Researcher: This site on FlgB, a flagellar basal body rod protein from Planctomycetaceae, mixes greasy side chains with charged ones, across a helix and a neighbouring strand. How does a nanobody cover the former while satisfying the latter?

The target is: MLPFPSHIDQVSTLAQVAELRHRVISHNLANVNTPNYQRLDLAFEEDFLKAVRRGSDHRVVQPEIIEEEDFPVGLDGNNVDLDREVGQLQRNSLLFQTYSQILSAHLDSMRRAMQG

The starting nanobody, numbered sequentially like the target, is: QVQLQESGGGLVQAGGSLRLSCAASGRTFLINVTGWFRQAPGKEREFVAAIRLSDGSTYDADSVKGRFAISRDNAKNTVYLQMNSLKPEDTAVYYCAATANRKPRSNSEIYFYWGQGTQVTVSS

This is the structural model for those sequences.
């Protein structure tokens, strides 16, 4: 086992970024009808998991909010696709639930170890 | 998650100076850049300055360049805005804002954490 932060720290980080991603997606949804709005994306998980796989210090990987300028725009200059954003919201909610369950199971395991 | 609290606002005479503080608390991992915006009555919110917390690099609006200086103290999770040579036109509510972005940027859309604001009033 490499001397890196525990898997629980990694899952906690992913959960925190998932909360930020929820805000980003919600912002896009709130602006689905705003003329000239450019959707926001959040870059994190690919670089983070790459650092984890290499055994590098993944704590130096930082999330980045990006304006997406490459998507096709509608007649109002807005590039938000409602169905796509809803799908991303649903995926992100499932990931957050999964991370939350992993963290809860760890706390239960720690509680059981202390009891016996 | 992340909470930002401004302080240091008040009433000051034209030509005077004031230092604003923005203290961050909570899960500050999500903050890479902290900046200041301001909003005068009847006007849209405008960018003032931003600083990247990792290396202290800054980006200032042209309207305040040379008069305002943004700085940080990472040990205290605090960002400061030193405002010198204040003019009545600088009167506004000043908001601290933070973003996960790696570069200081002026567009408010990427700042997802905001303070409540502190009033700065510059009298003639």
């Amino acid at each position: 086992m490499l001397p890196f932060p525990s898997h629980i720290d990694q899952v906690s980080t992913l959960a925190q970024v998932a909360e930020l991603r929820h805000r980003v997606i919600s912002h896009n949804l709130a602006n689905v009808n705003t003329p000239n709005y450019q959707r926001l994306d959040l870059a994190f998980e690919e670089d983070f998991l790459k650092a984890v796989r290499r055994g590098s210090d993944h704590r130096v990987v930082q999330p980045e909010i990006i304006e997406e300028e490459d998507f096709p725009v509608g007649l109002d200059g807005n590039n938000v696709d409602l169905d796509r954003e809803v799908g991303q919201l649903q995926r992100n909610s499932l990931l957050f639930q999964t991370y939350s369950q992993i963290l809860s199971a760890h706390l239960d395991s720690m509680r059981r170890a202390m009891q016996g | 998650q992340v909470q930002l609290q401004e302080s240091g606002g008040g009433l000051v005479q034209a030509g005077g100076s004031l230092r604003l503080s923005c203290a961050a608390s909570g899960r500050t991992f999500l903050i890479n850049v902290t900046g200041w915006f301001r909003q005068a009555p009847g006007k849209e919110r405008e960018f003032v300055a931003a600083i990247r917390l990792s290396d202290g690099s800054t980006y200032d609006a042209d309207s305040v360049k040379g008069r305002f200086a943004i700085s940080r103290d990472n040990a205290k999770n605090t960002v400061y805005l030193q405002m010198n040579s204040l003019k009545p036109e600088d009167t506004a509510v000043y908001y601290c804002a933070a973003t996960a972005n790696r570069k200081p940027r002026s567009n408010s859309e990427i700042y997802f954490y905001w303070g409540q604001g502190t009033q700065v009033t510059v009298s003639s």

Modeller: All structures and outcomes here are computed, not measured. The binder's CDR3 lays Phe112 against target Arg23, Val24, His27, Leu40 and Ile65, while its Ala100, Asn101 and Ile110 gather around that same Ile65. In CDR1, Phe29 covers target Thr13, Val17 and Pro63.

Researcher: Is Arg102→Leu with Tyr113→Trp, in the binder's CDR3, bad news for binding?

Modeller: Yes, predicted binding suffers badly. Arg102 originally rests against target Glu64, and Tyr113 against target Leu20 and Arg23. The variant has no reliable pose. Leucine may suit an acidic neighbour poorly, but either mutation could be responsible.

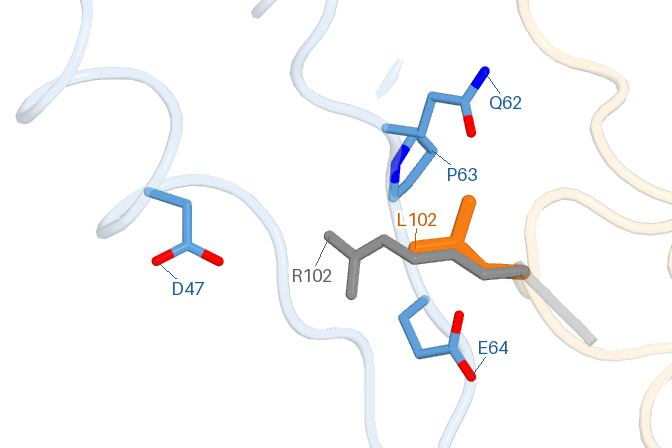
Arg102→Leu overlaid on the earlier pose near target Glu64, with the old side chain gray, the new orange and target residues blue. Here and below, any dashes link polar atoms that lie close in one sampled model; the discussion ignores those that don't recur across predictions.

Researcher: Is Arg102→Lys alone favourable or unfavourable?

Modeller: Neither; it looks neutral in the prediction. Lysine touches target Glu64 as arginine does, suggesting that either long, positive side chain serves. The starting design stays.

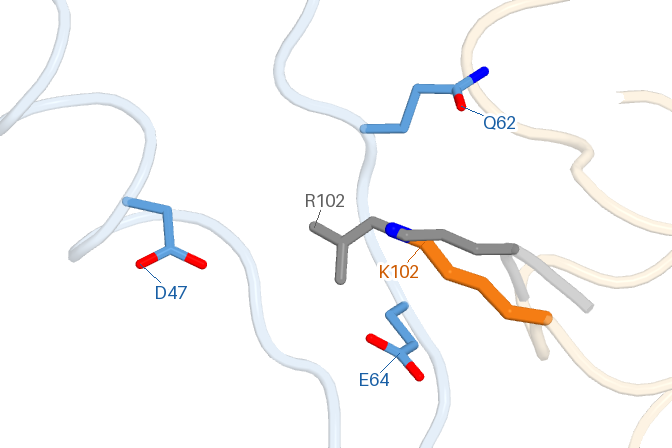
Arg102→Lys near target Gln62 and Glu64.

Researcher: How does Arg102→Leu with Tyr113→Lys change affinity?

Modeller: It is expected to lower it sharply. No dependable pose emerges. Besides removing the charge beside target Glu64, this step swaps a ring for a positive charge near target Arg23, which may repel it.

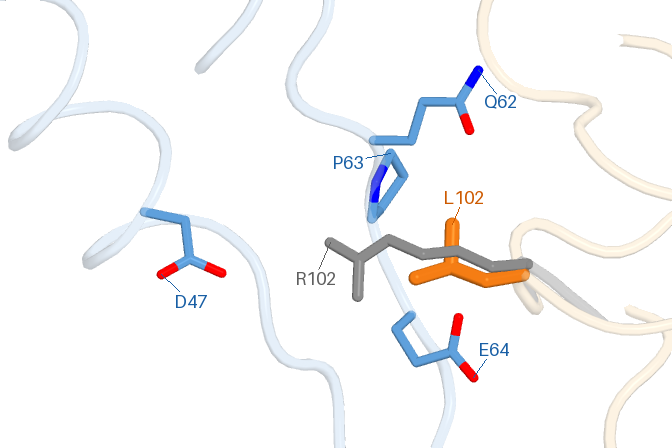
Arg102→Leu overlaid on the earlier pose near target Pro63 and Glu64.

Researcher: Does Phe112→Asp retain, exceed or fall short of the starting design's binding?

Modeller: It falls far short in the prediction, and its placement is uncertain. Phenylalanine bridges the target's helix and strand residues. A short, charged aspartate is probably a poor cover for target Val24, Leu40 and Ile65.

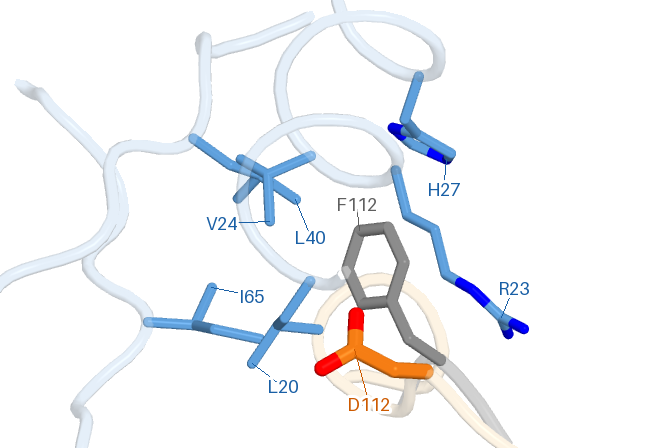
Phe112→Asp overlaid on the earlier pose among target Val24, Leu40 and Ile65.

Researcher: Judge Arg102→Lys with Tyr113→Trp: does binding drop?

Modeller: Yes, modelled binding drops, leaving no trustworthy pose. Since Lys102 alone is neutral, the comparison points to Trp113. Its larger ring may fit poorly where tyrosine meets target Leu20 and Arg23.

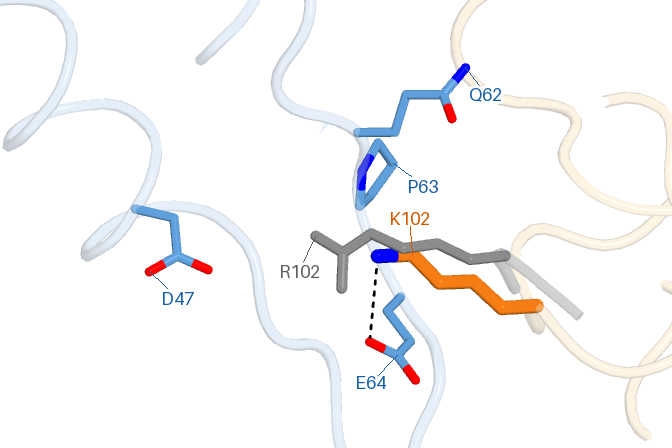
Arg102→Lys near target Pro63 and Glu64.

Researcher: Is Arg27→Leu with Ile110→Thr bad news?

Modeller: Yes, predicted binding suffers. Arg27 in CDR1 starts against target Gln16, and Ile110 against target Ile65; the new contacts are uncertain. Leucine cannot hydrogen-bond through its side chain, and threonine offers less greasy surface, so either could matter.

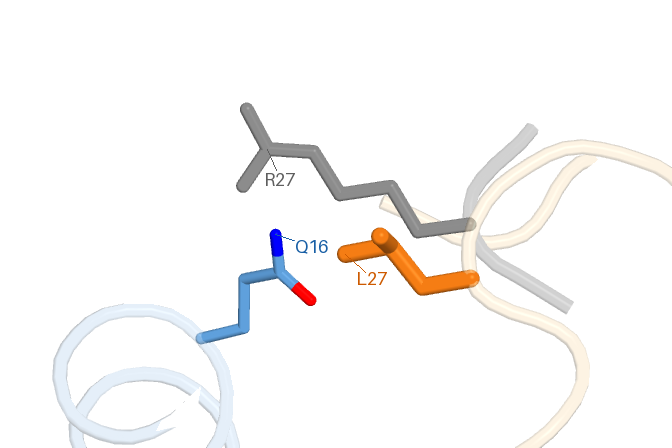
Arg27→Leu beside target Gln16.

Researcher: Is Ala100→Tyr favourable or unfavourable?

Modeller: Strongly unfavourable, as computed. Alanine's methyl group nestles against target Pro63 and Ile65. The variant finds no convincing pose, plausibly because that space cannot take an aromatic ring.

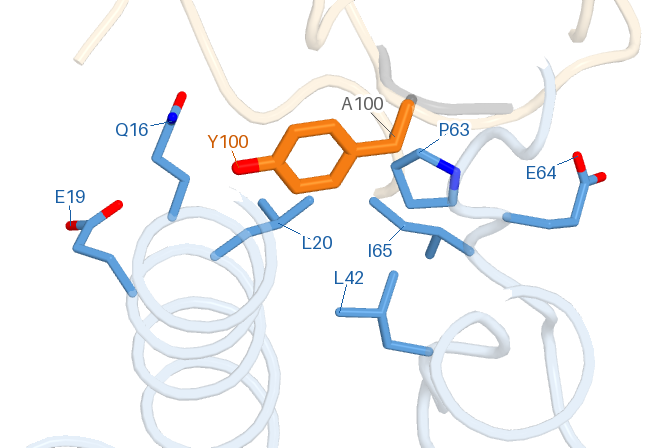
Ala100→Tyr overlaid on the earlier pose near target Leu20, Pro63 and Ile65.

Researcher: What does Phe112→Pro with Tyr113→Phe do to affinity?

Modeller: Predicted affinity falls steeply, with no settled pose. Proline lacks both the ring surface of Phe112 and a backbone NH, which could cost the backbone hydrogen bond to target Arg23. The effect of losing Tyr113's hydroxyl cannot be separated out.

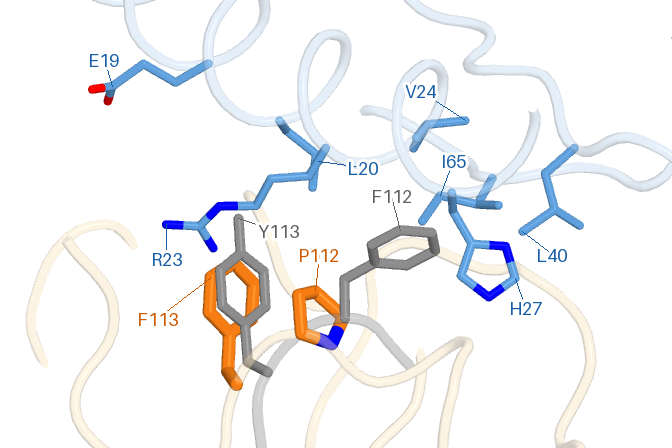
Phe112→Pro and Tyr113→Phe near target Leu20, Arg23 and Val24.

Researcher: Does Ile110→Thr with Phe112→Tyr match the best design so far?

Modeller: It falls far short in predicted binding and cannot be placed reliably. Both original residues touch target Ile65, and both replacements bring hydroxyls, which may be costly to bury there.

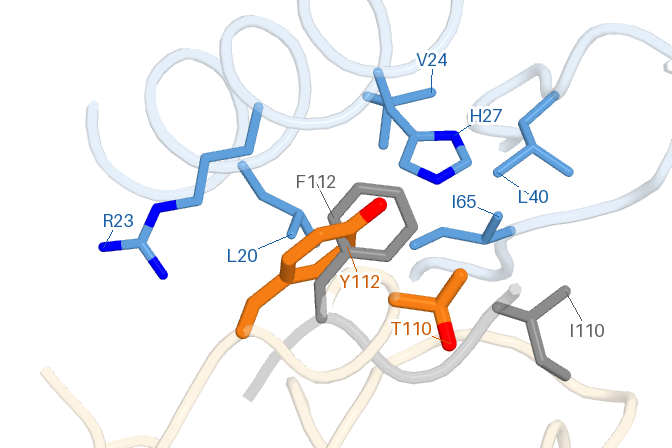
Phe112→Tyr and Ile110→Thr near target His27, Leu40 and Ile65.

Researcher: Does binding drop with Ala100→Thr?

Modeller: No, it is predicted to climb. Threonine keeps the contacts with target Pro63 and Ile65, reaches target Leu20 and hydrogen-bonds to the Pro63 backbone, although binder Arg102 leaves target Glu64. A small polar addition apparently fits where tyrosine does not. Thr100 is carried forward.

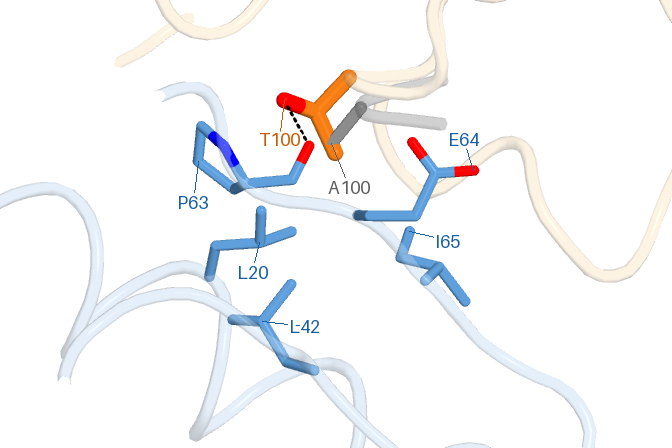
Ala100→Thr among target Leu20, Pro63 and Ile65.

Researcher: Is Arg27→Lys with Tyr113→Asn bad news for that design?

Modeller: Yes, computed binding suffers greatly, and the pose is unresolved. In the best design so far, Arg27 hydrogen-bonds to target Ser12 and Gln16. Lysine may not reproduce that, and asparagine probably covers target Leu20 less well than tyrosine.

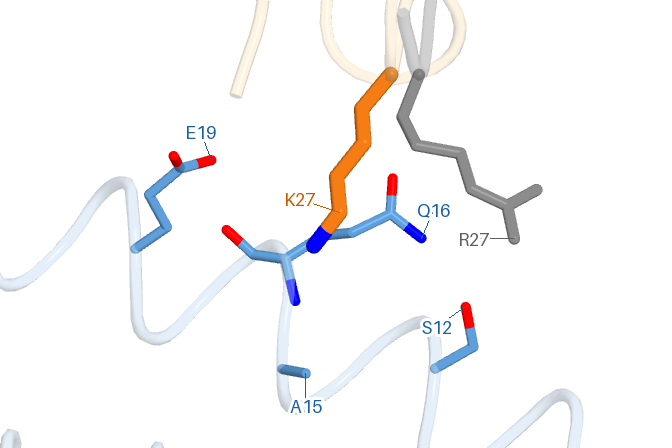
Arg27→Lys overlaid on the earlier pose near target Ser12 and Gln16.

Researcher: Is Asn101→Met favourable or unfavourable?

Modeller: Strongly unfavourable in the prediction. Methionine still touches target Ile65 but gives up asparagine's hydrogen bond to its backbone and the contact with target Glu64. Other contacts shift: binder Thr100 trades its bond to target Pro63 for backbone pairing with Ile65, which binder Ile110 leaves. Losing the asparagine's polar anchor may contribute in this setting.

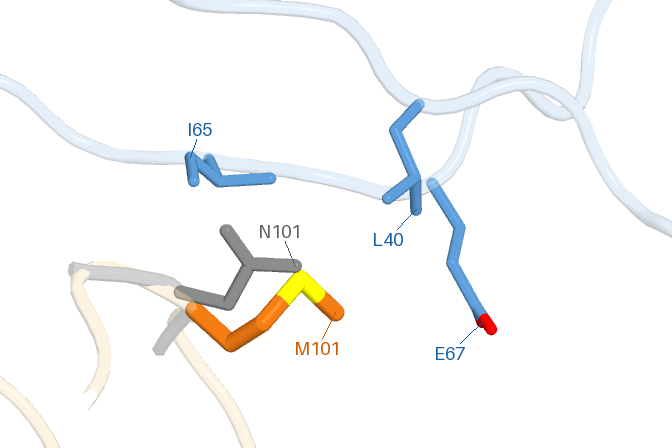
Asn101→Met near target Ile65, with the old binder overlaid on the new pose.

Researcher: How does Arg27→Ser together with Asn101→Met change affinity?

Modeller: It raises predicted affinity, and both mutations are kept. Ser27 retains a hydrogen bond to target Gln16, Met101 lies against target Ile65, and the backbones of binder Phe29 and Ile31 gain hydrogen bonds to target Gln62. Since Met101 alone fares badly, serine makes the difference here, perhaps by letting CDR1 settle differently.

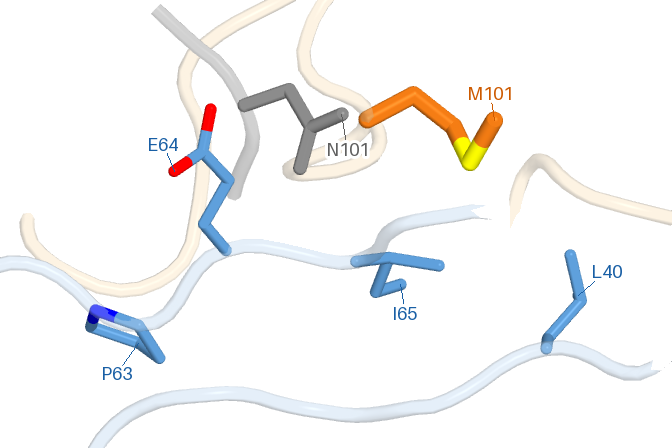
Asn101→Met near target Leu40 and Ile65.

Researcher: Does Thr99→Trp with Arg102→Lys retain, exceed or fall short of that design's binding?

Modeller: It falls far short as modelled, without a credible pose. Binder Thr99 only grazes target Ile65, and tryptophan may crowd the loop. Arg102 now forms a salt bridge with target Glu64 and pairs backbones with Ile65, so lysine need not be harmless any more.

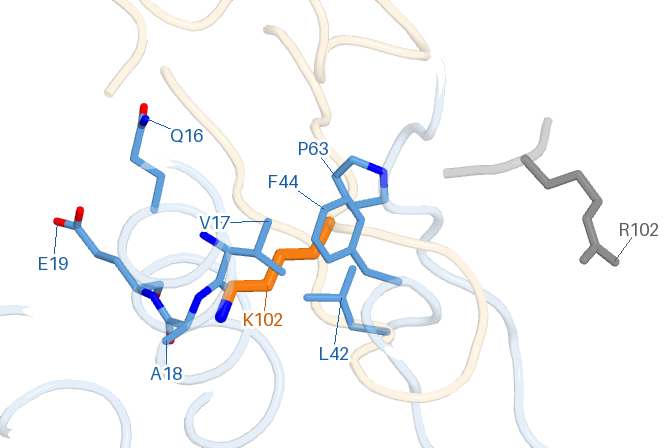
Arg102→Lys overlaid on the earlier pose, with target Gln16, Val17 and Pro63.

Researcher: Judge Glu109→Gly in CDR3: does binding drop?

Modeller: No, predicted binding holds steady. Glu109 leans on target His27 and hydrogen-bonds to it through its own backbone, whereas glycine hardly reaches it. Binder Arg102 gains contact with target Ile66, possibly compensating. The mutation is not kept.

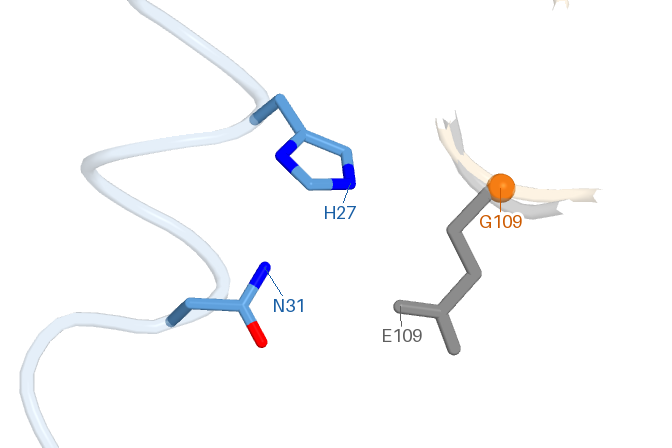
Glu109→Gly near target His27 and Asn31.

Researcher: Is Thr100→Ala with Asn107→Glu bad news?

Modeller: No, good news: predicted binding rises, and both are kept. Alanine preserves backbone pairing and packing with target Ile65 but relinquishes target Pro63 and Glu64. Binder Leu30 picks up Pro63 and binder Arg102 reaches target Ile66, while binder Glu109 and Phe112 stop resting on target His27. Neither residue at binder position 107 has a steady contact here, so the contacts do not clearly explain the gain or assign it to either mutation.

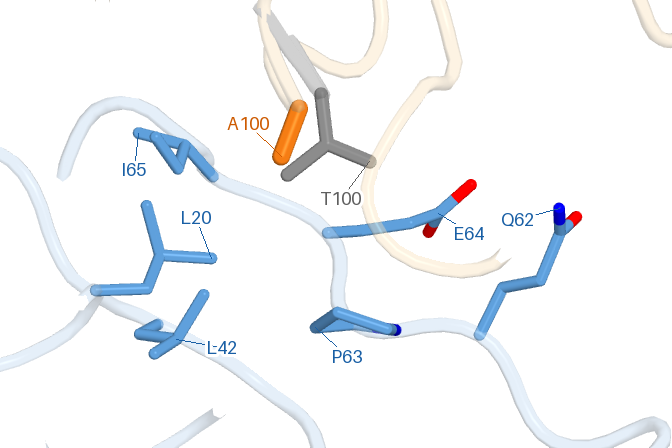
Thr100→Ala near target Pro63, Glu64 and Ile65.

Researcher: Which design is best overall?

Modeller: The one carrying Arg27→Ser, Asn101→Met and Asn107→Glu, with alanine restored at 100. It has a confidently modelled interface and is predicted to bind far better than the start.

Its sequence is: QVQLQESGGGLVQAGGSLRLSCAASGSTFLINVTGWFRQAPGKEREFVAAIRLSDGSTYDADSVKGRFAISRDNAKNTVYLQMNSLKPEDTAVYYCAATAMRKPRSESEIYFYWGQGTQVTVSS

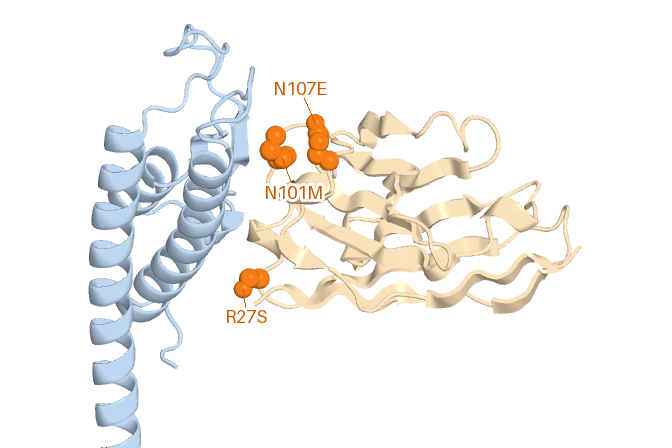
The final complex, with the target pale blue, the binder pale orange and side chains that differ from the start as orange spheres.

Researcher: What does this target want from a binder?

Modeller: The predictions favour a greasy centre with polar partners around it. Binder Phe112 covers target Leu20, Arg23, Val24 and Ile65, while binder Phe29 covers target Thr13, Val17 and Pro63. Binder residues 100 and 102 pair backbones with target Ile65, and position 100 does best small, as alanine or threonine depending on its surroundings. Positive side chains meet the acidic strand: binder Arg52 and Arg102 at target Glu64, and binder Arg105 at target Glu67. Binder Met101 is favoured only alongside the small, polar Ser27.

In the binder, the predictions argue against an aromatic ring at 100 or an acid at 112. Every variant replacing Ile110 or Tyr113 also fares worse, though always with another mutation present, so keeping them is the cautious choice.